Biochemist: The target is a DNA binding protein from an unclassified member of the Microviridae, possibly just one domain of it: MRTNIFSVYDSKALCYGVPFFMATVGAAVRAFQDVANDVNSVINRHPMDFVLYKIGEFDDEKGIVESLQPFISLGHGGDFVKPVSGVLKMTEGVK

The starting binder is a nanobody: QVQLVESGGGLVQAGDSLRLSCAASGRFFNLYYMGWFRQALGKEREFVAVISLSGRSTYYTDSVKGRFTISRDNAKNTVYLQMNSLKPEDTAVYYCARVLTSRPEDVTGEDDAGYWGQGTQVTVSS

In silico complex, binder last:
């Protein structure tokens, strides 16, 4: 069986995050979307700085990690951040 | 539900070392910037250190540079602060938090962090 390997590229740190494994691409996208919509995350605050990639696969029968070249972009944080209520668009400085 | 639990504080003498830990519950720890802040009695909570998703990028407030080291273990969902050459001025409640800016050199205070732990007291006697 093959397990998918993902990483989030951090364009301000200029590096990829620690790889993580998911059974499906859909599961990884959902996880990234959940964090991107968490107001207490850097990805919510700066969503265009982060890109979710599929970077490889793991074969559990052979114990082999295979890197994809090129990596497959699954989207920026901005592709998944849902708009906050339209009220948020009103300026905060209005008294 | 996310919880951040700091530990490792205590009473030490100037020049001693101490290691703080922040255990995070919840999912996807590796997708959050993490940091340490501190609050001395009668003062506002101030930035101490921040670490990026992978741990590769770290930033420190000037008063702790060269003495403190932030690190993370994503397999254990834990952030550490190694504090060396402690001074009485380091006496504070130390808080773990999620850091909300991808430009950690611009972190100034509480507005750049969200979701706080409960804190651990560090007291450095002369």
């Amino acid at each position: 069986m093959r397990t998918n390997i993902f990483s989030v590229y951090d364009s301000k740190a200029l590096c990829y995050g620690v790889p993580f494994f998911m059974a499906t691409v859909g599961a990884a996208v959902r996880a990234f979307q959940d964090v991107a919509n968490d107001v207490n995350s850097v990805i919510n605050r700066h969503p265009m700085d982060f890109v979710l990639y599929k970077i490889g696969e793991f074969d559990d029968e052979k114990g082999i990690v295979e890197s994809l070249q090129p990596f497959i972009s699954l989207g920026h944080g901005g592709d998944f951040v849902k708009p906050v209520s339209g009220v948020l668009k009103m300026t905060e400085g209005v008294k | 539900q996310v919880q951040l639990v700091e530990s490792g504080g205590g009473l030490v003498q100037a020049g001693d070392s101490l290691r703080l830990s922040c255990a995070a519950s919840g999912r996807f720890f590796n997708l959050y910037y993490m940091g340490w802040f501190r609050q001395a009695l009668g003062k506002e909570r101030e930035f101490v250190a921040v670490i990026s998703l992978s741990g590769r990028s770290t930033y420190y407030t000037d008063s702790v540079k060269g003495r403190f080291t932030i690190s993370r273990d994503n397999a254990k969902n834990t952030v550490y602060l190694q504090m060396n050459s402690l001074k009485p001025e380091d006496t504070a409640v130390y808080y773990c938090a999620r850091v909300l800016t991808s430009r950690p050199e611009d972190v100034t205070g509480e507005d750049d962090a969200g979701y706080w732990g409960q804190g651990t007291q560090v007291t450095v006697s002369s």

Where do they meet?

Structural biologist: The target offers a hydrophobic patch, including V8, V35, V42 and F50, bordered by charged residues such as D10, K12, D38, R45 and D49. All three of the nanobody's CDR loops reach it. Numbering runs sequentially along each chain, without an antibody scheme. The structures and outcomes come from a prediction model, so they are informed guesses and not measurements.

Biochemist: The first candidate has S102N, in the binder's CDR3. What happens?

Structural biologist: It is more likely to bind, by the model, and becomes the current lead. Serine hydrogen-bonds to target D49; asparagine keeps that bond and reaches target D10 too, probably thanks to its longer amide side chain. Binder R103 also gains a salt bridge with D49.

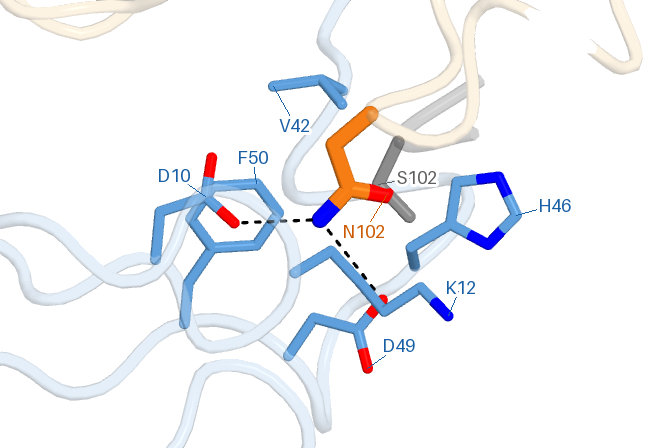
S102N near target D10, K12, H46 and D49, with the old side chain gray, the new one orange and target residues blue. Throughout, dashed lines are the polar contacts of just the one model drawn; the discussion ignores those that don't recur across predictions.

Biochemist: What about S52L, in CDR2?

Structural biologist: The prediction is essentially unchanged, so the current lead stays. Serine has no steady contact, and leucine only grazes target D10 and A13. Nearby, binder L53 gains a backbone hydrogen bond with target V18 while binder S54 and R56 lose contacts, perhaps an even trade.

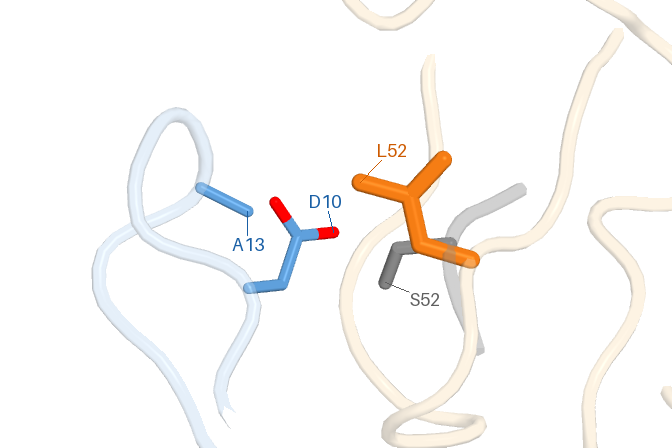
S52L beside target D10 and A13.

Biochemist: And N102E?

Structural biologist: A large predicted loss. The model cannot place this binder with confidence, so there are no new contacts to read. Asparagine bonds to target D10 and D49, and a carboxylate between those acids would presumably be repelled.

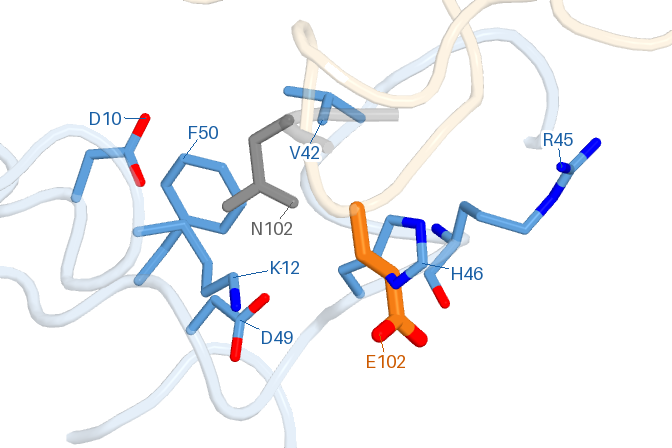
N102E laid onto the current lead's pose, near target D10, K12 and D49.

Biochemist: Suppose F28N and L31M, in CDR1, come together with S52L.

Structural biologist: That gives a predicted gain, and all three are carried forward. Binder N28 lies against target A31 and V35, as phenylalanine did. M31 keeps leucine's contacts with target V8 and V35 and adds target F20, A31 and F32. L52 again only brushes the surface, and the L53 backbone bond appears. Flexible methionine may fill the hydrophobic patch better, but nothing isolates its contribution.

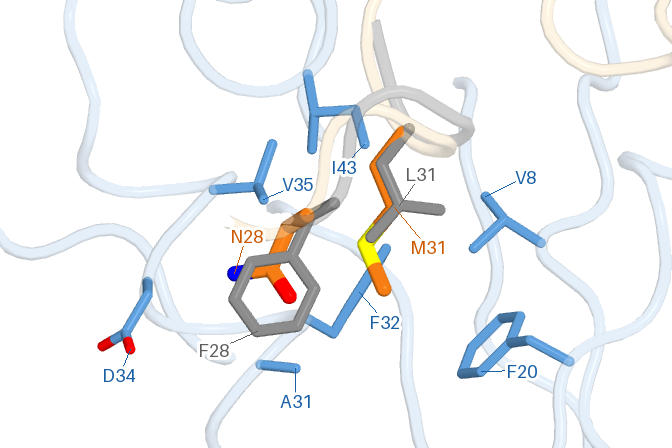
L31M and F28N with target V8, F20, A31, F32 and V35.

Biochemist: How does Y33H in CDR1 fare with L53F?

Structural biologist: The pair is less likely to bind, by the model. Binder Y33 hydrogen-bonds to target D10 and rests against V42 and F50, whereas histidine keeps only V42. Phenylalanine at 53 retains target V8 and F50 and adds G17 and V42, but the backbone bond to V18 goes. Either substitution could contribute.

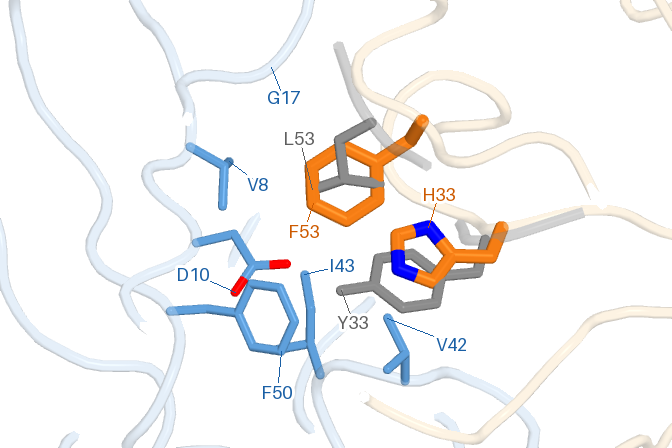
L53F and Y33H among target V8, D10, G17, V42 and F50.

Biochemist: Take Y33N with L100N, in CDR3.

Structural biologist: Predicted binding falls sharply. Asparagine at 33 touches only target V42, and binder L53 loses its hold on target V8, V18 and F50. N100 keeps leucine's contacts with target N40, S41 and R45, adding a hydrogen bond to R45. The lost contacts cluster around position 33, which makes it the likelier cause, though both substitutions are present.

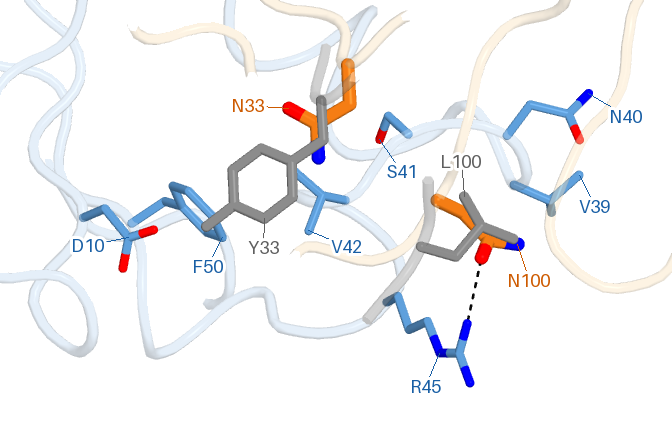
L100N and Y33N with target D10, N40, S41, V42, R45 and F50.

Biochemist: What if L53F is paired with N102A?

Structural biologist: The model predicts a loss. This time F53 keeps the backbone bond and extends to target V42 and I43. In the current lead, binder N102 hydrogen-bonds to target H46 and D49; alanine makes no steady contact. Extra hydrophobic packing may not repay those bonds, but the two effects cannot be separated.

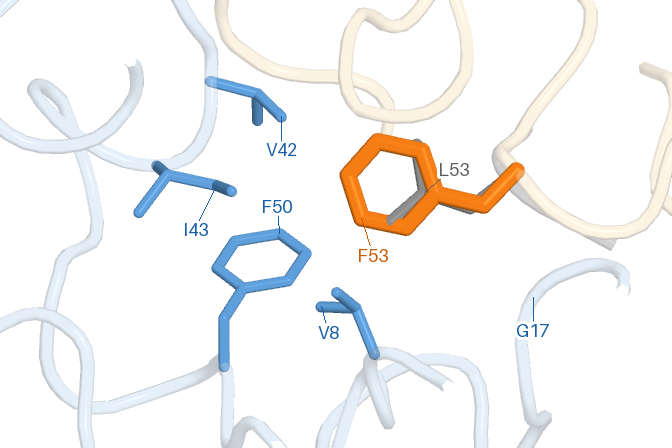
L53F with target V8, V42, I43 and F50.

Biochemist: Next, Y32R in CDR1 with L53M.

Structural biologist: This candidate is far less likely to bind, by the model, and has no reliable placement. In the current lead, binder Y32 lies against target V35 and S41 and hydrogen-bonds to D38, while L53 covers target V8 and F50. Disturbing either could be responsible.

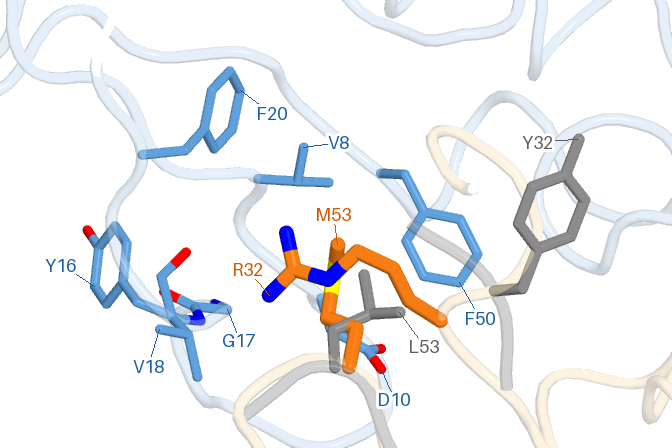
Y32R and L53M laid onto the current lead's pose, with target V8, V18, F20 and F50.

Biochemist: How about L100H and N102R?

Structural biologist: Together they bring a predicted loss. Histidine retains leucine's contacts and adds a hydrogen bond to target R45. Arginine forms a salt bridge with target D49 but also puts positive charge close to target K12. That repulsion may offset the salt bridge, although histidine could share the blame.

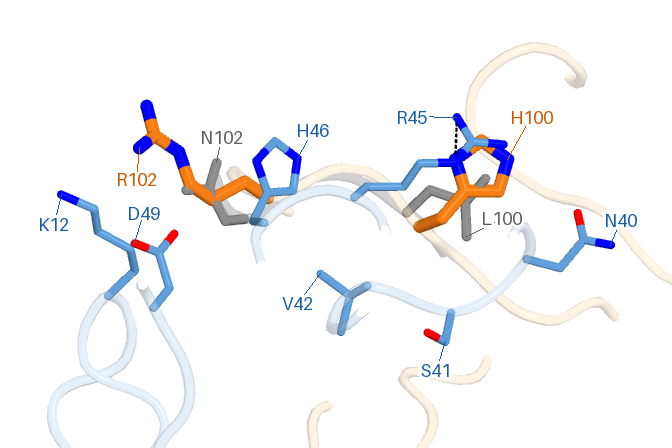
N102R and L100H near target K12, R45, H46 and D49.

Biochemist: What does Y33H do alone?

Structural biologist: It causes a large predicted loss. Histidine again keeps only target V42, giving up D10 and F50, and binder L53 loses its backbone bond to target V18. Tyrosine seems to have the length to cover the hydrophobic residues and still put a hydroxyl on the aspartate. Histidine and asparagine are both shorter.

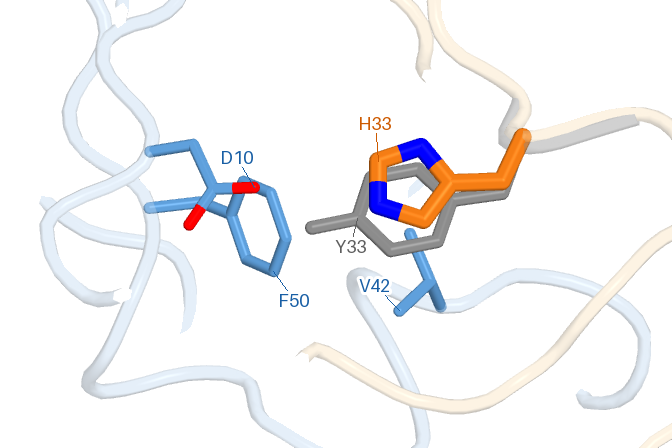
Y33H with target D10, V42 and F50.

Biochemist: Now R98N and P104L, both in CDR3.

Structural biologist: The result is more likely to bind, by the model, and takes over as the current lead. N98 gives up arginine's salt bridge with target D38 but keeps a hydrogen bond to the backbone of target N40. Binder Y115 now packs against D38 and hydrogen-bonds to it, possibly using room that arginine vacates. Neither proline nor leucine at 104 makes steady contact, but an effect on loop shape is possible, so the credit belongs to the pair.

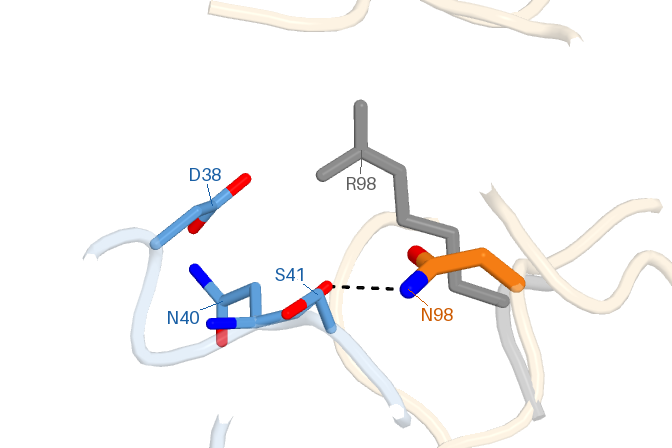
R98N beside target D38, N40 and S41.

Biochemist: And G55V, in CDR2?

Structural biologist: The predicted loss is severe, with no trustworthy complex. Glycine only skims target V18, so its contacts explain little. The loop may need a backbone shape that glycine allows, or lack space for a branched side chain.

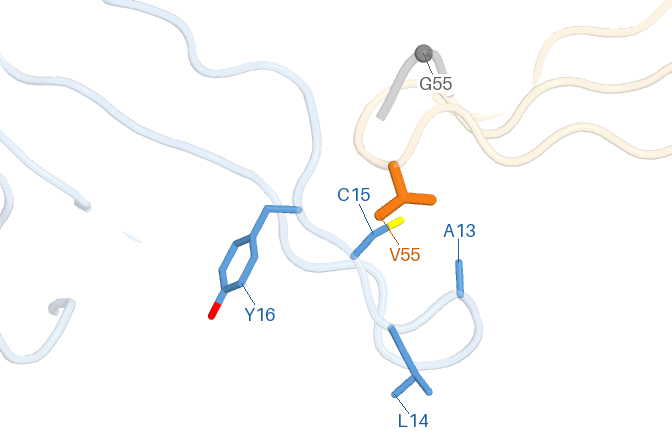
G55V laid onto the current lead's pose, near target A13, L14, C15 and Y16.

Biochemist: What comes of L100A?

Structural biologist: No real change is predicted, and the current lead keeps its leucine. Alanine still touches target R45 while losing N40 and S41. Leucine's packing against those polar residues apparently adds little.

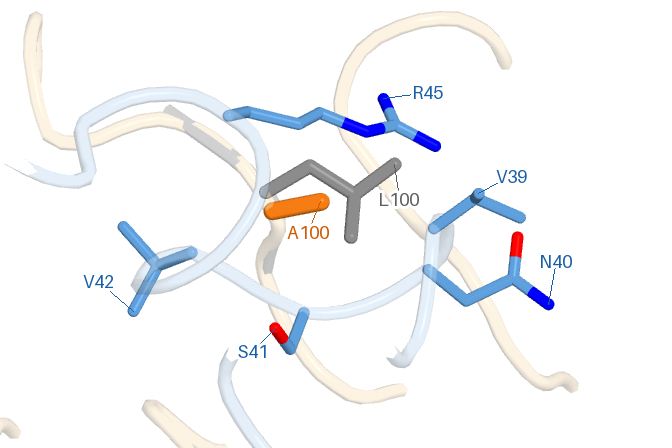
L100A with target N40, S41 and R45.

Biochemist: Consider Y32H with G114T, in CDR3.

Structural biologist: They are much less likely to bind, by the model, which finds no convincing arrangement. Histidine may fall short of tyrosine's bond to target D38, and threonine adds bulk where glycine just brushes target N40. Either is a plausible cause.

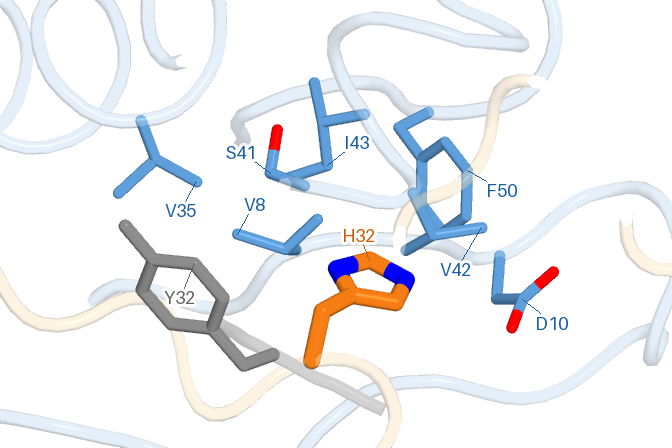
Y32H laid onto the current lead's pose, near target V35, S41 and V42.

Biochemist: What about L53I with Y115F?

Structural biologist: The prediction stays about level, and neither is kept. Isoleucine preserves target V8, F50 and the V18 backbone bond, adding D10 and G17. Phenylalanine retains target N40 but loses D38, and binder N98 loses its bond to N40. Either these contacts matter little or gains and losses cancel.

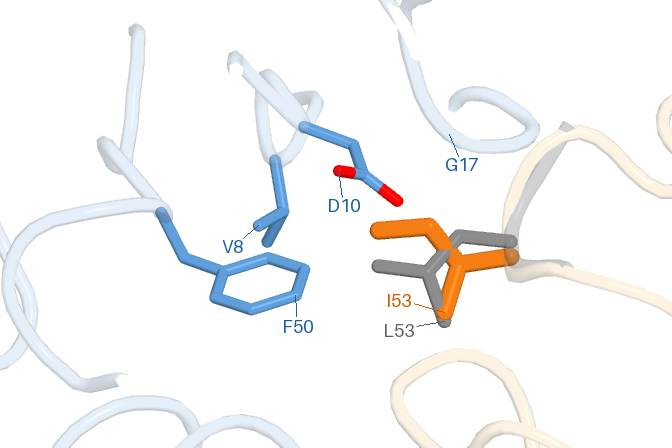
L53I among target V8, D10, G17 and F50.

Biochemist: And Y32R by itself?

Structural biologist: A large predicted loss, with no dependable pose, so this substitution is sufficient without L53M. Arginine could in principle pair with target D38, but it probably cannot replace a ring that also lies against target V35 and S41.

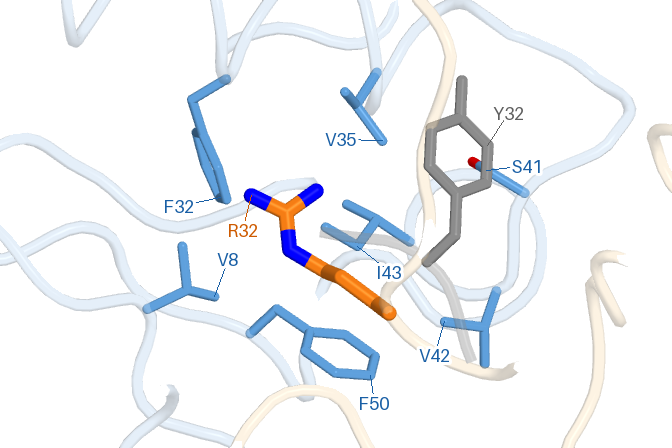
Y32R laid onto the current lead's pose, near target V35, S41 and V42.

Biochemist: What does M31W do?

Structural biologist: It makes binding far less likely, by the model. Tryptophan touches the same target residues as methionine, V8, F20, A31, F32 and V35, so that set of contacts does not explain it. Binder N28 loses target A31 and binder S54 loses target C15, suggesting that the rigid, bulky ring displaces its neighbours.

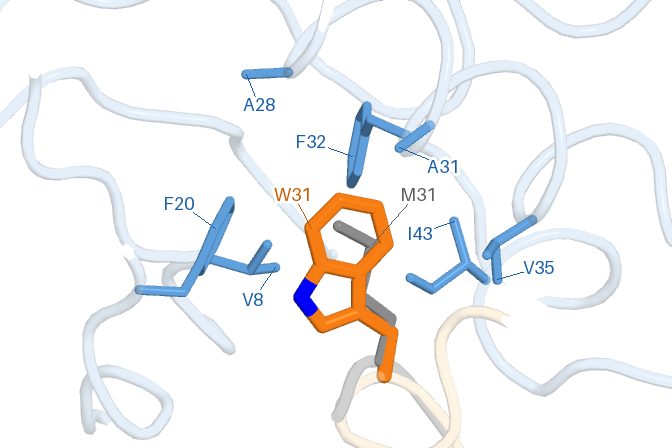
M31W among target V8, F20, A31, F32 and V35.

Biochemist: And Y32R combined with Y33I?

Structural biologist: The model predicts a heavy loss and cannot settle on a complex. Both tyrosine hydroxyls, which bond to target D38 and D10, are removed. Y32R alone already does this much, so isoleucine's own effect is unknown.

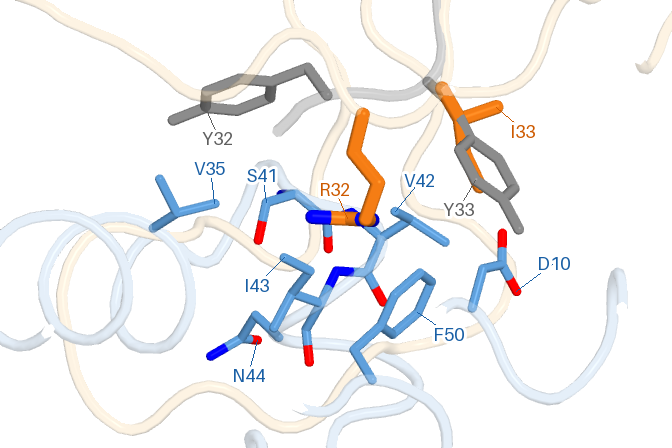
Y32R and Y33I laid onto the current lead's pose, with target D10, V35, V42 and F50.

Biochemist: Which design is best overall?

Structural biologist: The one carrying F28N, L31M, S52L, R98N, S102N and P104L. It is far more likely to bind than the start, by the model, and its predicted interface is confident: QVQLVESGGGLVQAGDSLRLSCAASGRNFNMYYMGWFRQALGKEREFVAVILLSGRSTYYTDSVKGRFTISRDNAKNTVYLQMNSLKPEDTAVYYCANVLTNRLEDVTGEDDAGYWGQGTQVTVSS

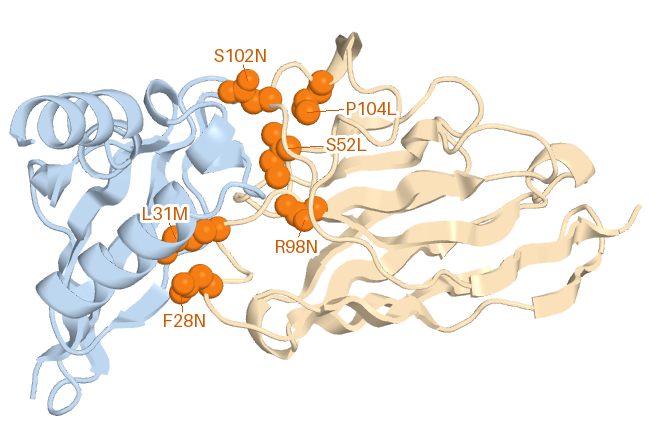
The final complex, with the target pale blue, the binder pale orange and side chains that differ from the start as orange spheres.

Biochemist: So what does this target want from a binder?

Structural biologist: The predictions favor hydrophobic packing combined with neutral hydrogen-bond donors for the target's aspartates. Binder Y32 and Y33 supply both, reaching target D38 and D10. Position 31 suits a flexible hydrophobic residue such as methionine against target V8, F20 and F32. Position 53 suits leucine, or perhaps isoleucine, over target V8 and F50, with its backbone bonded to V18. At 102, asparagine is favored beside target K12, H46 and D49. In the best design, binder N98 and Y115 hold target N40 and D38, and binder D112 pairs with target R45, though none is shown to be essential.

Positions 52 and 100 look more tolerant. The predictions argue against replacing either CDR1 tyrosine, putting tryptophan at 31 or valine at 55, and placing charge at 102, especially an acid.